The starting design was an antibody Fv directed at a PadR-like family transcriptional regulator from Bacillota. It sat across several target helices and neighbouring loops, held mainly by CDR-H2 and CDR-H3 with support from the light chain.

Target sequence: MNELILKKYIPMTETTYYTLLALNEPRHGYAIMQFISELTQKRIQMGTGTLYTMLGRLVEDRLIKIVSQDSVKKVYHITEEGNELIKMEIDRLTHQLENGEQIYGK

Starting design: VH: QVQLVQSGAEVKKPGSSVKVSCKASGYNILDYITEWVRQAPGQGLEWMGIIITYDGFADYNQRFKGRVTITADESTSTAYMELSSLRSEDTAVYYCARRGGLGTNYLLLWGQGTLVTVSS VL: DIVMTQTPLSLSVTPGQPASISCRSSQSVLEGDGYTLLHWYLQKPGQSPQLLIYEVSNRASGVPDRFSGSGSGTDFTLKISRVEAEDVGVYYCMQRLEDPATFGQGTKLEIK

Here is the predicted structure of the unmutated complex.
């Protein structure tokens, strides 16, 4: 894993985190917005200004790829590198949760 | 050369509609995001909406209450903005603009603008 | 909507002198991945707007180095180290964090 990518994305922002989760399956951009909204019960609702910019940056950083088979819509999917990164963040969050529960009794 | 060329000035009556075209030259409109911004005489810039042609998605500033529709024709590499139920305060120069490449959200390439005058 | 407030609204400058334009947002325009989505445009007389500065401080291609941007949080500044006649026009800041994108009211720069 590239050290610059680790520094850039760990700890991961919520918007990046949920976008990578949404792209565990191939999805086009609008479907990503809908998936995140539904998964988070509308707590996170991404606008066009931020989502499509982030998708472009994630493609550039090779964390997602365009796998389009549809001439009208680009379809995105997480890469192997992206899968490694999201698993590292999940591990970080798991430890953070465990530490919090130890202190606050949950 | 890479440019956006808009349709010519229009004079409209209140209650009618206008459809402004924005032709992309030197690049494929499917590869970029196109947005619309207007400027009333002597006033600042106001964002109207966006079309992500490669995703088939358009979205709008709620200020226009469903009066604006943005479309694109991939075969002619042309975007369109239609504003309905025109009012005198819709008199403005209408610009189309394109984002930079992937990972950008600033407006890099601008059309020349289309003056729409709404008068009785 | 995020309100963008520019000061001053009008600025008259002797050629060769510096100019400074302030832009304040009603809330932070820092995107969660660490990008501050604040851009500057210049609209010269009779022309379409053109990008000057993106993401606070990055000059667009072809923009002279006498233009610089700075700021963080809600407070941003565009500076021109030595104003030239070709710098005349209206300057706009723009936020891109939330839809709708919103612009400041504009700052008209004139030569004294």

All structures, and all judgements of whether a swap strengthened, weakened or preserved binding, were computed rather than measured. The prefixes H: and L: mark the heavy and light chains, and unprefixed residues belong to the target. Numbering is sequential along each chain and follows no antibody scheme.

Initially, H:Ile33, H:Ile52 and H:Asp55 surrounded target Tyr52, while H:Phe57 lay against Tyr30, Met33 and Thr48. CDR-H3 ran along Thr53, Gly56 and Arg57. L:Asp33 and L:Tyr35 made hydrogen bonds near the target's N-terminus, and L:Glu55 formed a salt bridge with Arg57. Each step was made on the best design so far, called the working design.

The binder carrying L:p.Asp99Ile was predicted to fall far short of the starting design. In CDR-L3, the aspartate had hydrogen-bonded to the Thr48 backbone, whereas the variant could not be placed reliably. Isoleucine cannot make that bond, which suggested a need for a polar side chain here.

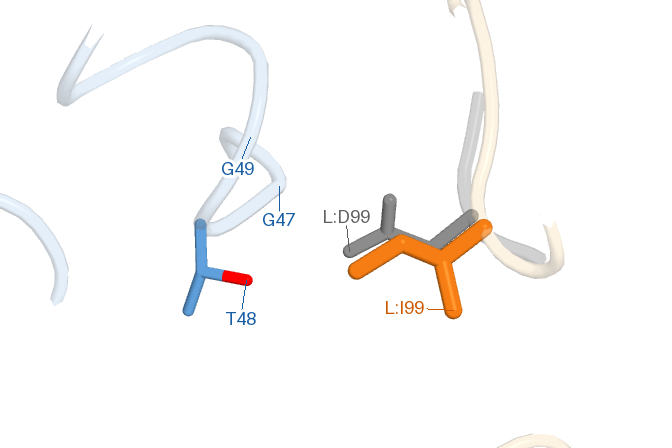
L:p.Asp99Ile beside Gly47, Thr48 and Gly49, with the old side chain gray, the new one orange and target residues blue. Only one of the repeated predictions is pictured each time, with dashes for its possible hydrogen bonds; the text goes by what most predictions agree on, which may be fewer bonds.

Variant H:p.Ile33Leu showed a computed loss in affinity. Both isomers rested against Tyr52 from CDR-H1, so the contacts did not explain the difference.

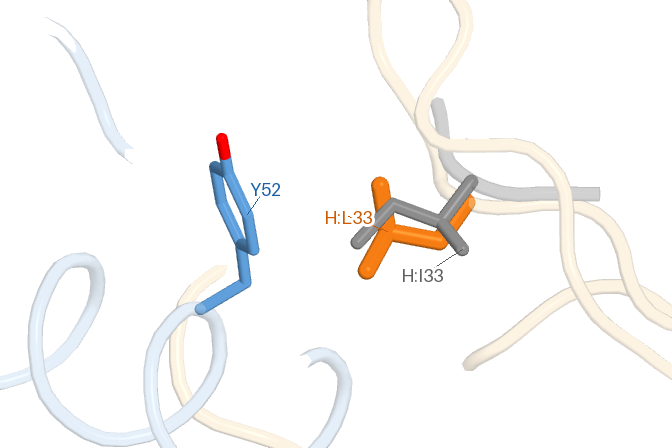
H:p.Ile33Leu beside target Tyr52.

With H:p.Tyr54Trp, predicted binding came out stronger, and the variant became the working design. The CDR-H2 tyrosine had leaned on Lys74 and made backbone hydrogen bonds with Lys73 and Lys74. Tryptophan lacked those bonds but lay against both Lys74 and Tyr52, probably because its larger ring could span them. Elsewhere, H:Asp55 stopped packing against Tyr52, and L:Asp33 met Tyr9.

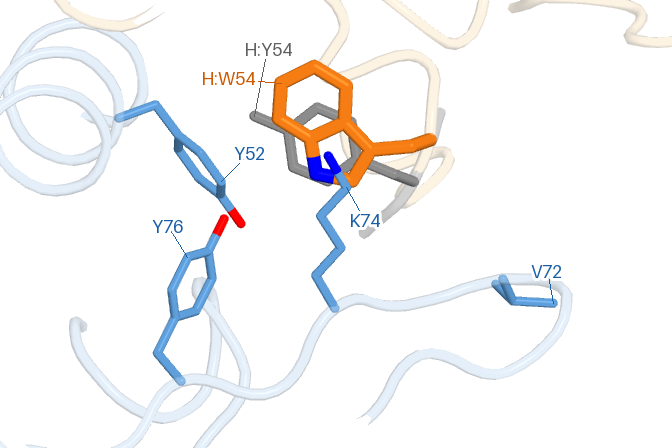
H:p.Tyr54Trp with target Tyr52, Val72, Lys74 and Tyr76.

The affinity of H:p.Asp59Asn was estimated to be lower than that of the working design. This CDR-H2 residue stayed against Thr48 but lost its hydrogen bond to it. Although other contacts came and went, the result suggested that the threonine was better served by a carboxylate, a stronger acceptor than an amide.

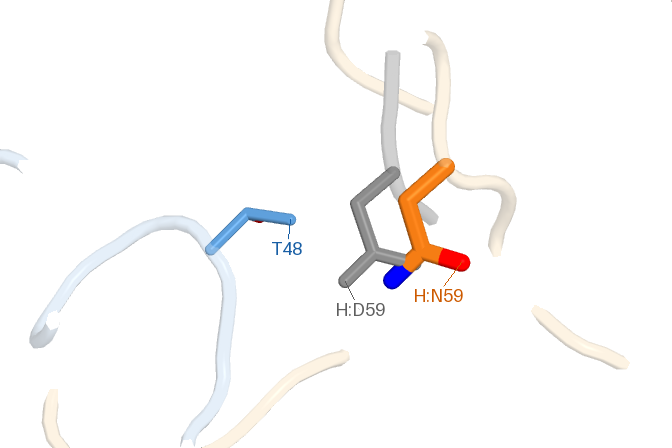
H:p.Asp59Asn beside target Thr48.

The binder carrying H:p.Phe57Glu/Arg99Glu/Gly103Leu/Thr104Ser was predicted to underperform the working design severely, and it had no dependable pose. The swaps removed the ring covering Tyr30, Met33 and Thr48 and the arginine bonded to Gly49 and Thr53. They also added bulk beside Arg57 and trimmed a residue that grazed Thr53. Added negative charge or crowding may have been responsible, but no swap was isolated.

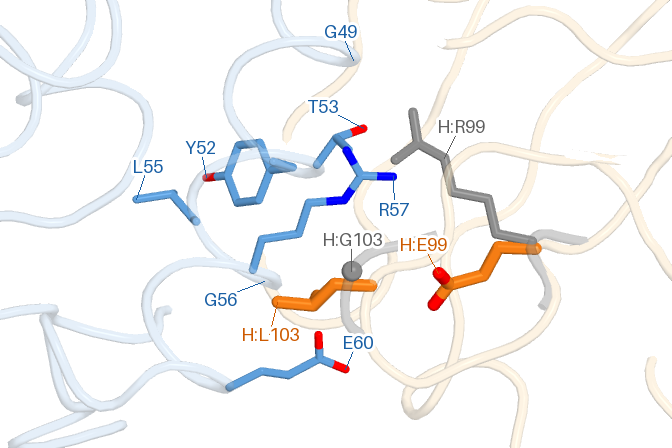
H:p.Gly103Leu/Arg99Glu laid onto the earlier design's pose, near target Gly49, Thr53, Gly56 and Arg57.

Variant H:p.Ile50Phe/Asn105Asp/L:p.Asp33Thr/Tyr35Ser registered a predicted drop in affinity and adopted a different pose. H:Phe50 met Tyr30 instead of Thr48, and H:Asp105 left Thr53 to brush Gly47. In CDR-L1, L:Thr33 traded Tyr9 and Thr16 for Thr15 and Thr50, while L:Ser35 kept neither Lys8 nor Arg57. So broad a rearrangement could not be assigned to one swap.

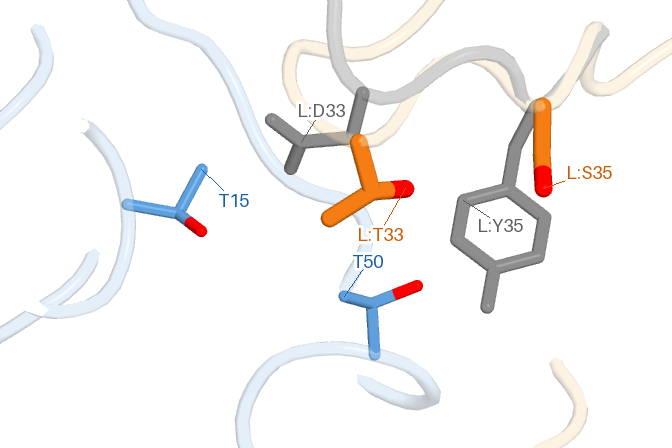
L:p.Asp33Thr/Tyr35Ser with target Thr15 and Thr50, the old binder laid onto the new pose.

With H:p.Gly56Lys, modelled binding was about equal to that of the working design, which was retained. Neither residue at this CDR-H2 position made lasting contact with the target, consistent with the tolerance of a long, charged side chain.

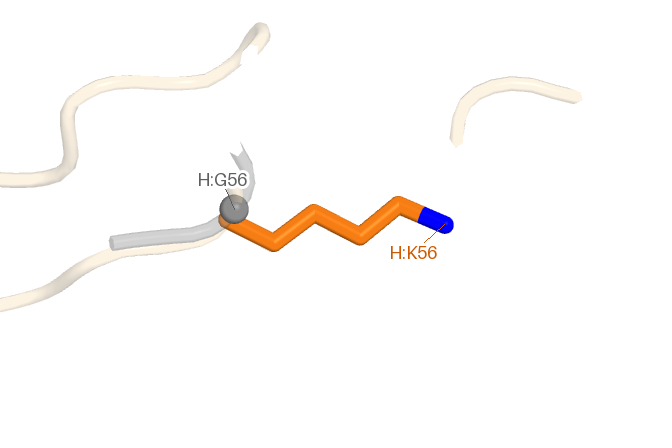
H:p.Gly56Lys, with no target residue close enough to be drawn.

The affinity of H:p.Phe57Val/Gly103Ala/L:p.Val56Ala was estimated to be higher, and all three swaps were carried forward. H:Ala103 kept the backbone hydrogen bond to Arg57 and added packing against it. H:Val57 gave up the phenylalanine's broad contact and only skimmed Thr48 and Tyr52, while the CDR-L2 position stayed off the target. H:Asp55 regained its packing against Tyr52, although H:Leu102, H:Asn105 and L:Asp33 loosened. The new methyl group beside Arg57 was a plausible contributor but was not tested alone.

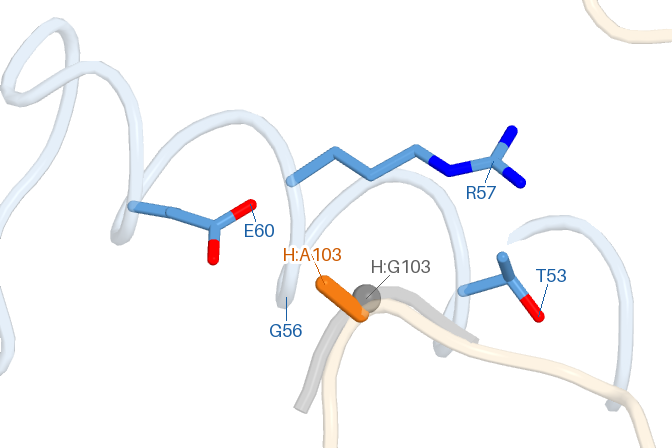
H:p.Gly103Ala with target Thr53, Gly56, Arg57 and Glu60.

The binder carrying H:p.Leu30Ile/Trp54Arg/Arg99Tyr/Ala103Gly was predicted to bind far less well than the working design, and its pose shifted. H:Arg54 lost Tyr52 and brought a positive charge close to Lys74, where repulsion was likely. H:Gly103 no longer packed against Arg57, H:Tyr99 lacked the hydrogen bond to Thr53, and H:Ile30 lost a marginal contact with Ser71. These effects could not be separated.

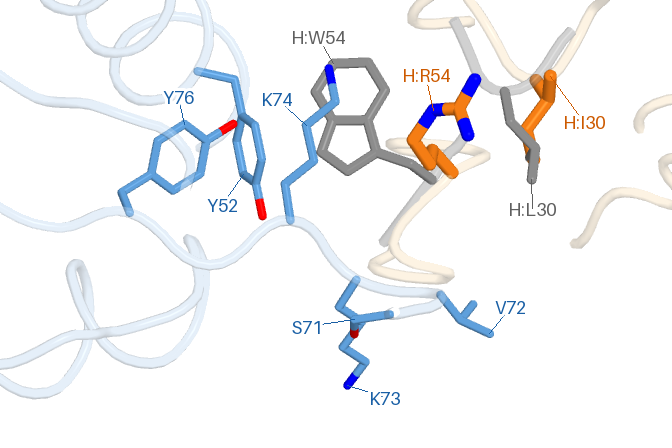
H:p.Trp54Arg/Leu30Ile with target Tyr52, Ser71 and Lys74.

Variant H:p.Ile52Val/Thr53Pro/Arg99Tyr/L:p.Asp99Glu gave a computed gain in affinity and became the working design. L:Asp99 had by then only grazed Gly49, but glutamate, one methylene longer, lay against Gly47 and hydrogen-bonded to the backbone of Thr48 and Gly49. H:Val52 kept Tyr52 while releasing Thr48, H:Pro53 made no steady contact, and H:Tyr99 again gave up the Thr53 bond. Nearby, H:Ile33 engaged Tyr52, H:Ile50 met Thr48, and H:Asp55 bonded to the Gly29 backbone. The glutamate's reach offered a reasonable explanation, though the gain belonged to the whole set.

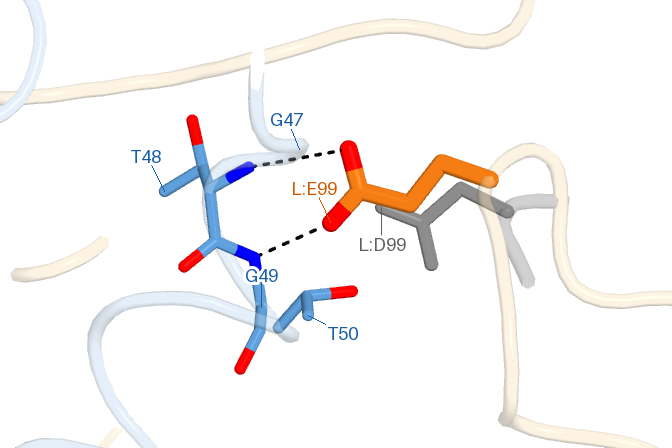
L:p.Asp99Glu with target Gly47, Thr48, Gly49 and Thr50.

The affinity of H:p.Leu102Gln was estimated to be close to that of the working design, and the swap was not kept. Both CDR-H3 side chains only brushed Tyr52, Thr53, Gly56 and Lys74, so polarity appeared to matter little there. A new bond from H:Asp55 to the Lys74 backbone brought no evident benefit.

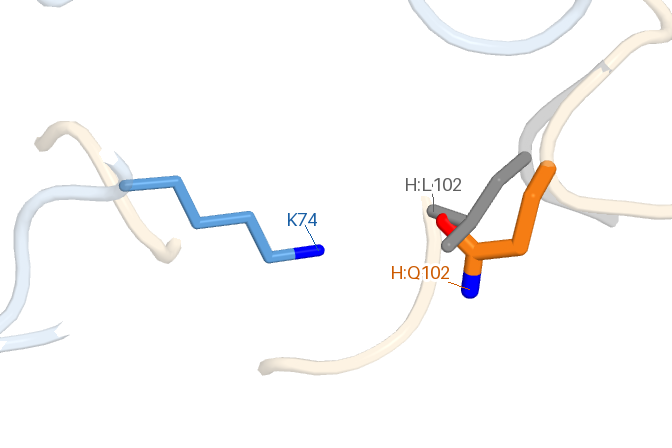
H:p.Leu102Gln beside target Lys74.

With H:p.Val57Lys/L:p.Tyr35Leu/Arg96Asp, predicted binding came out weaker. H:Lys57 reached Met33 as well as Tyr30, and L:Asp96 exchanged a faint contact with Gly49 for one with Thr50. L:Leu35 stayed against Arg57 but lost the tyrosine's packing and hydrogen bond with Lys8. The contacts singled out no cause, and the altered charges may have contributed.

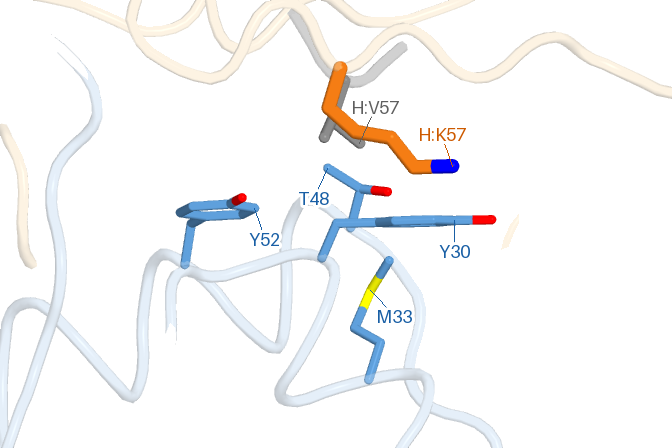
H:p.Val57Lys with target Tyr30, Met33, Thr48 and Tyr52.

The binder carrying L:p.Asp33Arg was predicted to roughly match the working design and was set aside. Aspartate had rested on Tyr9 and bonded to Thr16, whereas arginine rested on Pro11 and bonded to the Lys7 backbone. The new contacts apparently compensated for the old despite the charge reversal.

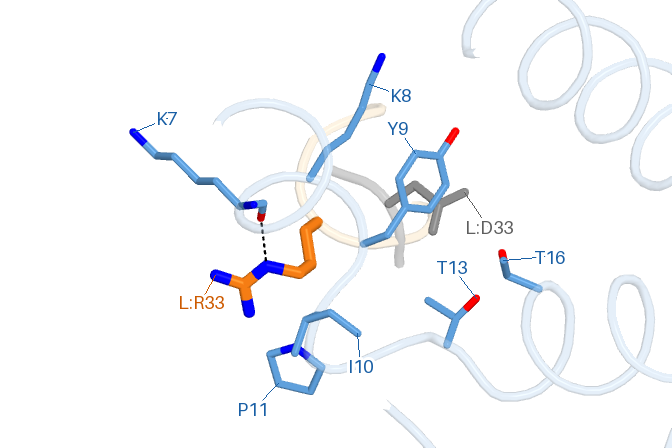
L:p.Asp33Arg with target Lys7, Tyr9, Pro11 and Thr16.

Variant L:p.Gly32Ser/Tyr35Lys/Glu99Asn showed essentially no change in computed affinity and was not adopted. In a shifted pose, L:Asn99 left the Gly47 to Gly49 segment to hydrogen-bond with Tyr30, and L:Lys35 lost Lys8 and Arg57. L:Ser32 gained packing against Ile44 and bonds to the Gln45 backbone, while H:Asn105 took up Gly47 and Thr48. These gains seemed to offset the losses, which included the contact between H:Trp54 and Lys74.

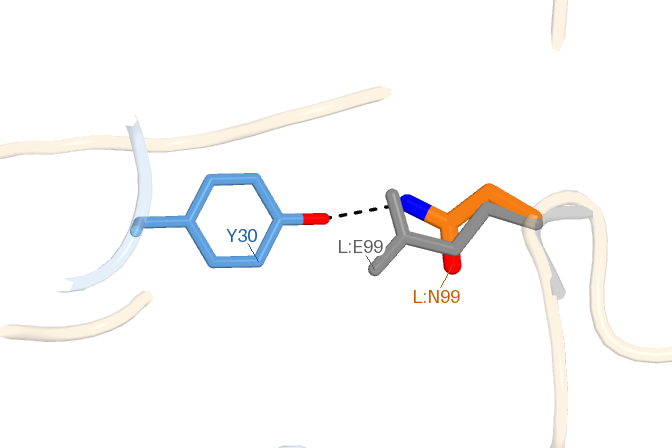
L:p.Glu99Asn with target Tyr30, the old binder laid onto the new pose.

With H:p.Val52Tyr/Trp54Glu/Val57Met/L:p.Tyr35Asp, modelled binding came out far weaker, and no trustworthy placement emerged. The replaced CDR-H2 residues had covered Tyr52, Lys74 and Tyr30, and L:Tyr35 had held Lys8 and Arg57. Putting a bulky ring in a valine's place while exchanging tryptophan for an acid may have disrupted the fit around target Tyr52.

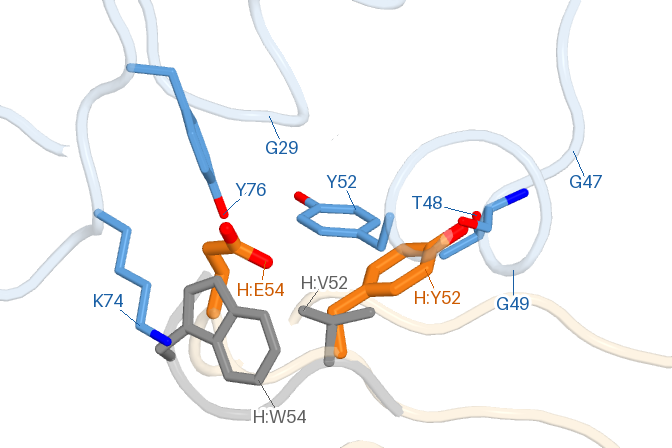
H:p.Trp54Glu/Val52Tyr laid onto the earlier design's pose, near target Thr48, Tyr52 and Lys74.

The affinity of H:p.Asp59Ser/Tyr99Arg/L:p.Glu31Tyr was estimated to be lower than that of the working design. H:Arg99 restored the Thr53 hydrogen bond, but H:Ser59 scarcely reached Thr48. In CDR-L1, L:Tyr31 replaced a salt bridge to Arg57 with a bond to Thr15 and packing against Thr50. Losing the acidic contacts probably outweighed these additions.

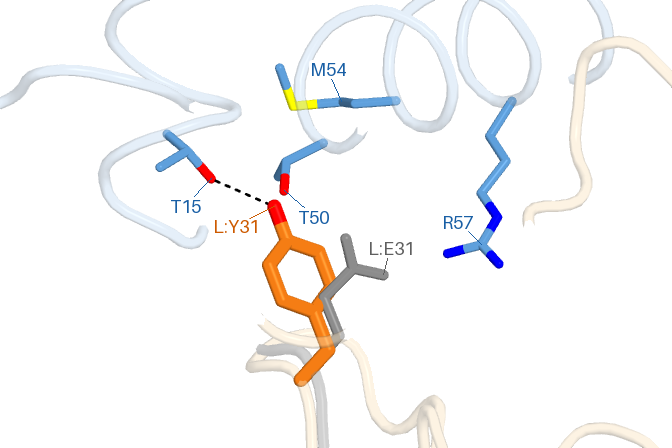
L:p.Glu31Tyr with target Thr15, Thr50, Met54 and Arg57.

The binder carrying L:p.Tyr35Asp was predicted to perform about as well as the working design, which stayed in place. A salt bridge to Arg57 replaced the tyrosine's contacts with Lys8 and Arg57, and L:Asp33 lost its bond to Thr16. Because this swap was tolerated alone, the earlier large loss in a variant containing it probably involved the accompanying CDR-H2 swaps.

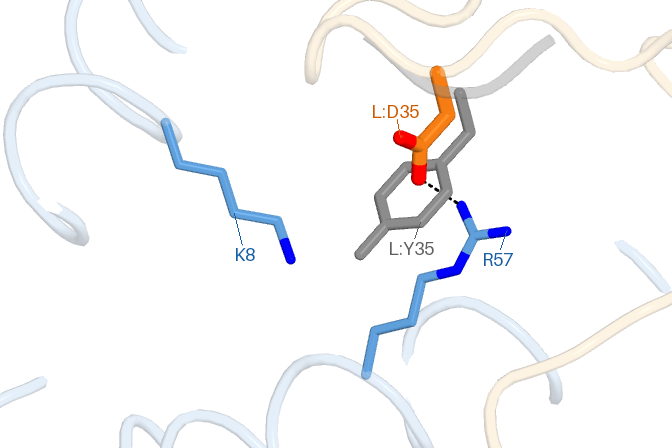
L:p.Tyr35Asp with target Lys8 and Arg57.

Variant H:p.Ile50Ser/Trp54Phe/Asp59Ser/L:p.Asp33Met showed a large computed loss in affinity. Both serines hydrogen-bonded to Thr48 but no longer packed against it, and H:Phe54 still touched Tyr52 and Lys74. L:Met33 lay against Tyr9 and Arg57 without the Thr16 bond. Smaller CDR-H2 side chains may have left a looser interface, although the contacts, some newly gained elsewhere, did not account for the size of the loss.

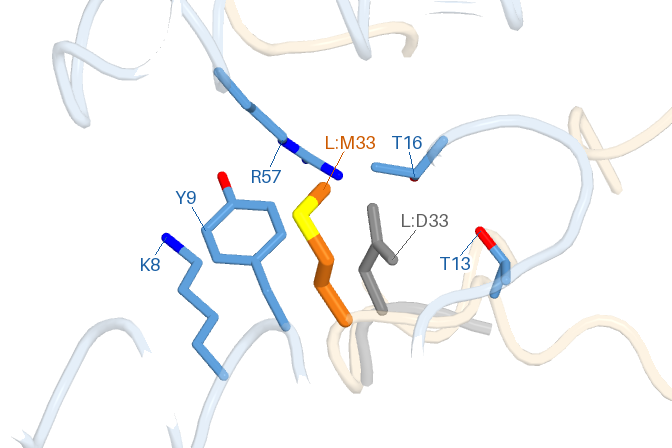
L:p.Asp33Met with target Tyr9, Thr16 and Arg57.

The best design overall carried H:p.Ile52Val/Thr53Pro/Tyr54Trp/Phe57Val/Arg99Tyr/Gly103Ala/L:p.Val56Ala/Asp99Glu. It was predicted to bind far better than the starting design, and its interface was modelled with moderate confidence.

Final design: VH: QVQLVQSGAEVKKPGSSVKVSCKASGYNILDYITEWVRQAPGQGLEWMGIIVPWDGVADYNQRFKGRVTITADESTSTAYMELSSLRSEDTAVYYCARYGGLATNYLLLWGQGTLVTVSS VL: DIVMTQTPLSLSVTPGQPASISCRSSQSVLEGDGYTLLHWYLQKPGQSPQLLIYEASNRASGVPDRFSGSGSGTDFTLKISRVEAEDVGVYYCMQRLEEPATFGQGTKLEIK

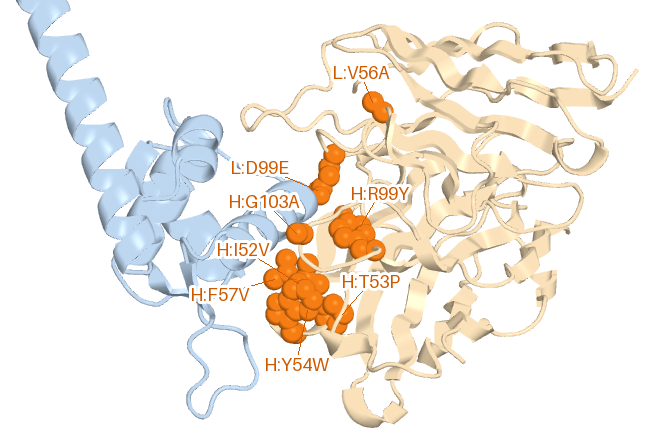
The whole final complex, with the target pale blue, the binder pale orange and side chains that differ from the start as orange spheres.

The predictions favoured a binder that enclosed target Tyr52 with the β-branched H:Ile33 and H:Val52, a hydrogen bond from H:Asp55, and the large ring of H:Trp54 extending to Lys74. Around Gly47 to Gly49, they favoured hydrophobic packing from H:Ile50 and acidic hydrogen-bond acceptors at H:Asp59 and L:Glu99. Arg57 was met by the small H:Ala103 and the acidic L:Glu31. Single swaps supported H:Ile33, H:Trp54, H:Asp59 and a polar residue at L:99, whereas the other preferences rested on combined swaps or contacts alone.

H:56, H:102, L:33 and L:35 each tolerated a very different side chain. The predictions disfavoured leucine at H:33, isoleucine at L:99 and removal of the carboxylate at H:59. With less certainty, they also argued against charged residues at H:54 or H:57, bulky ones at H:52 or H:103, and serines in place of the side chains packed against Thr48.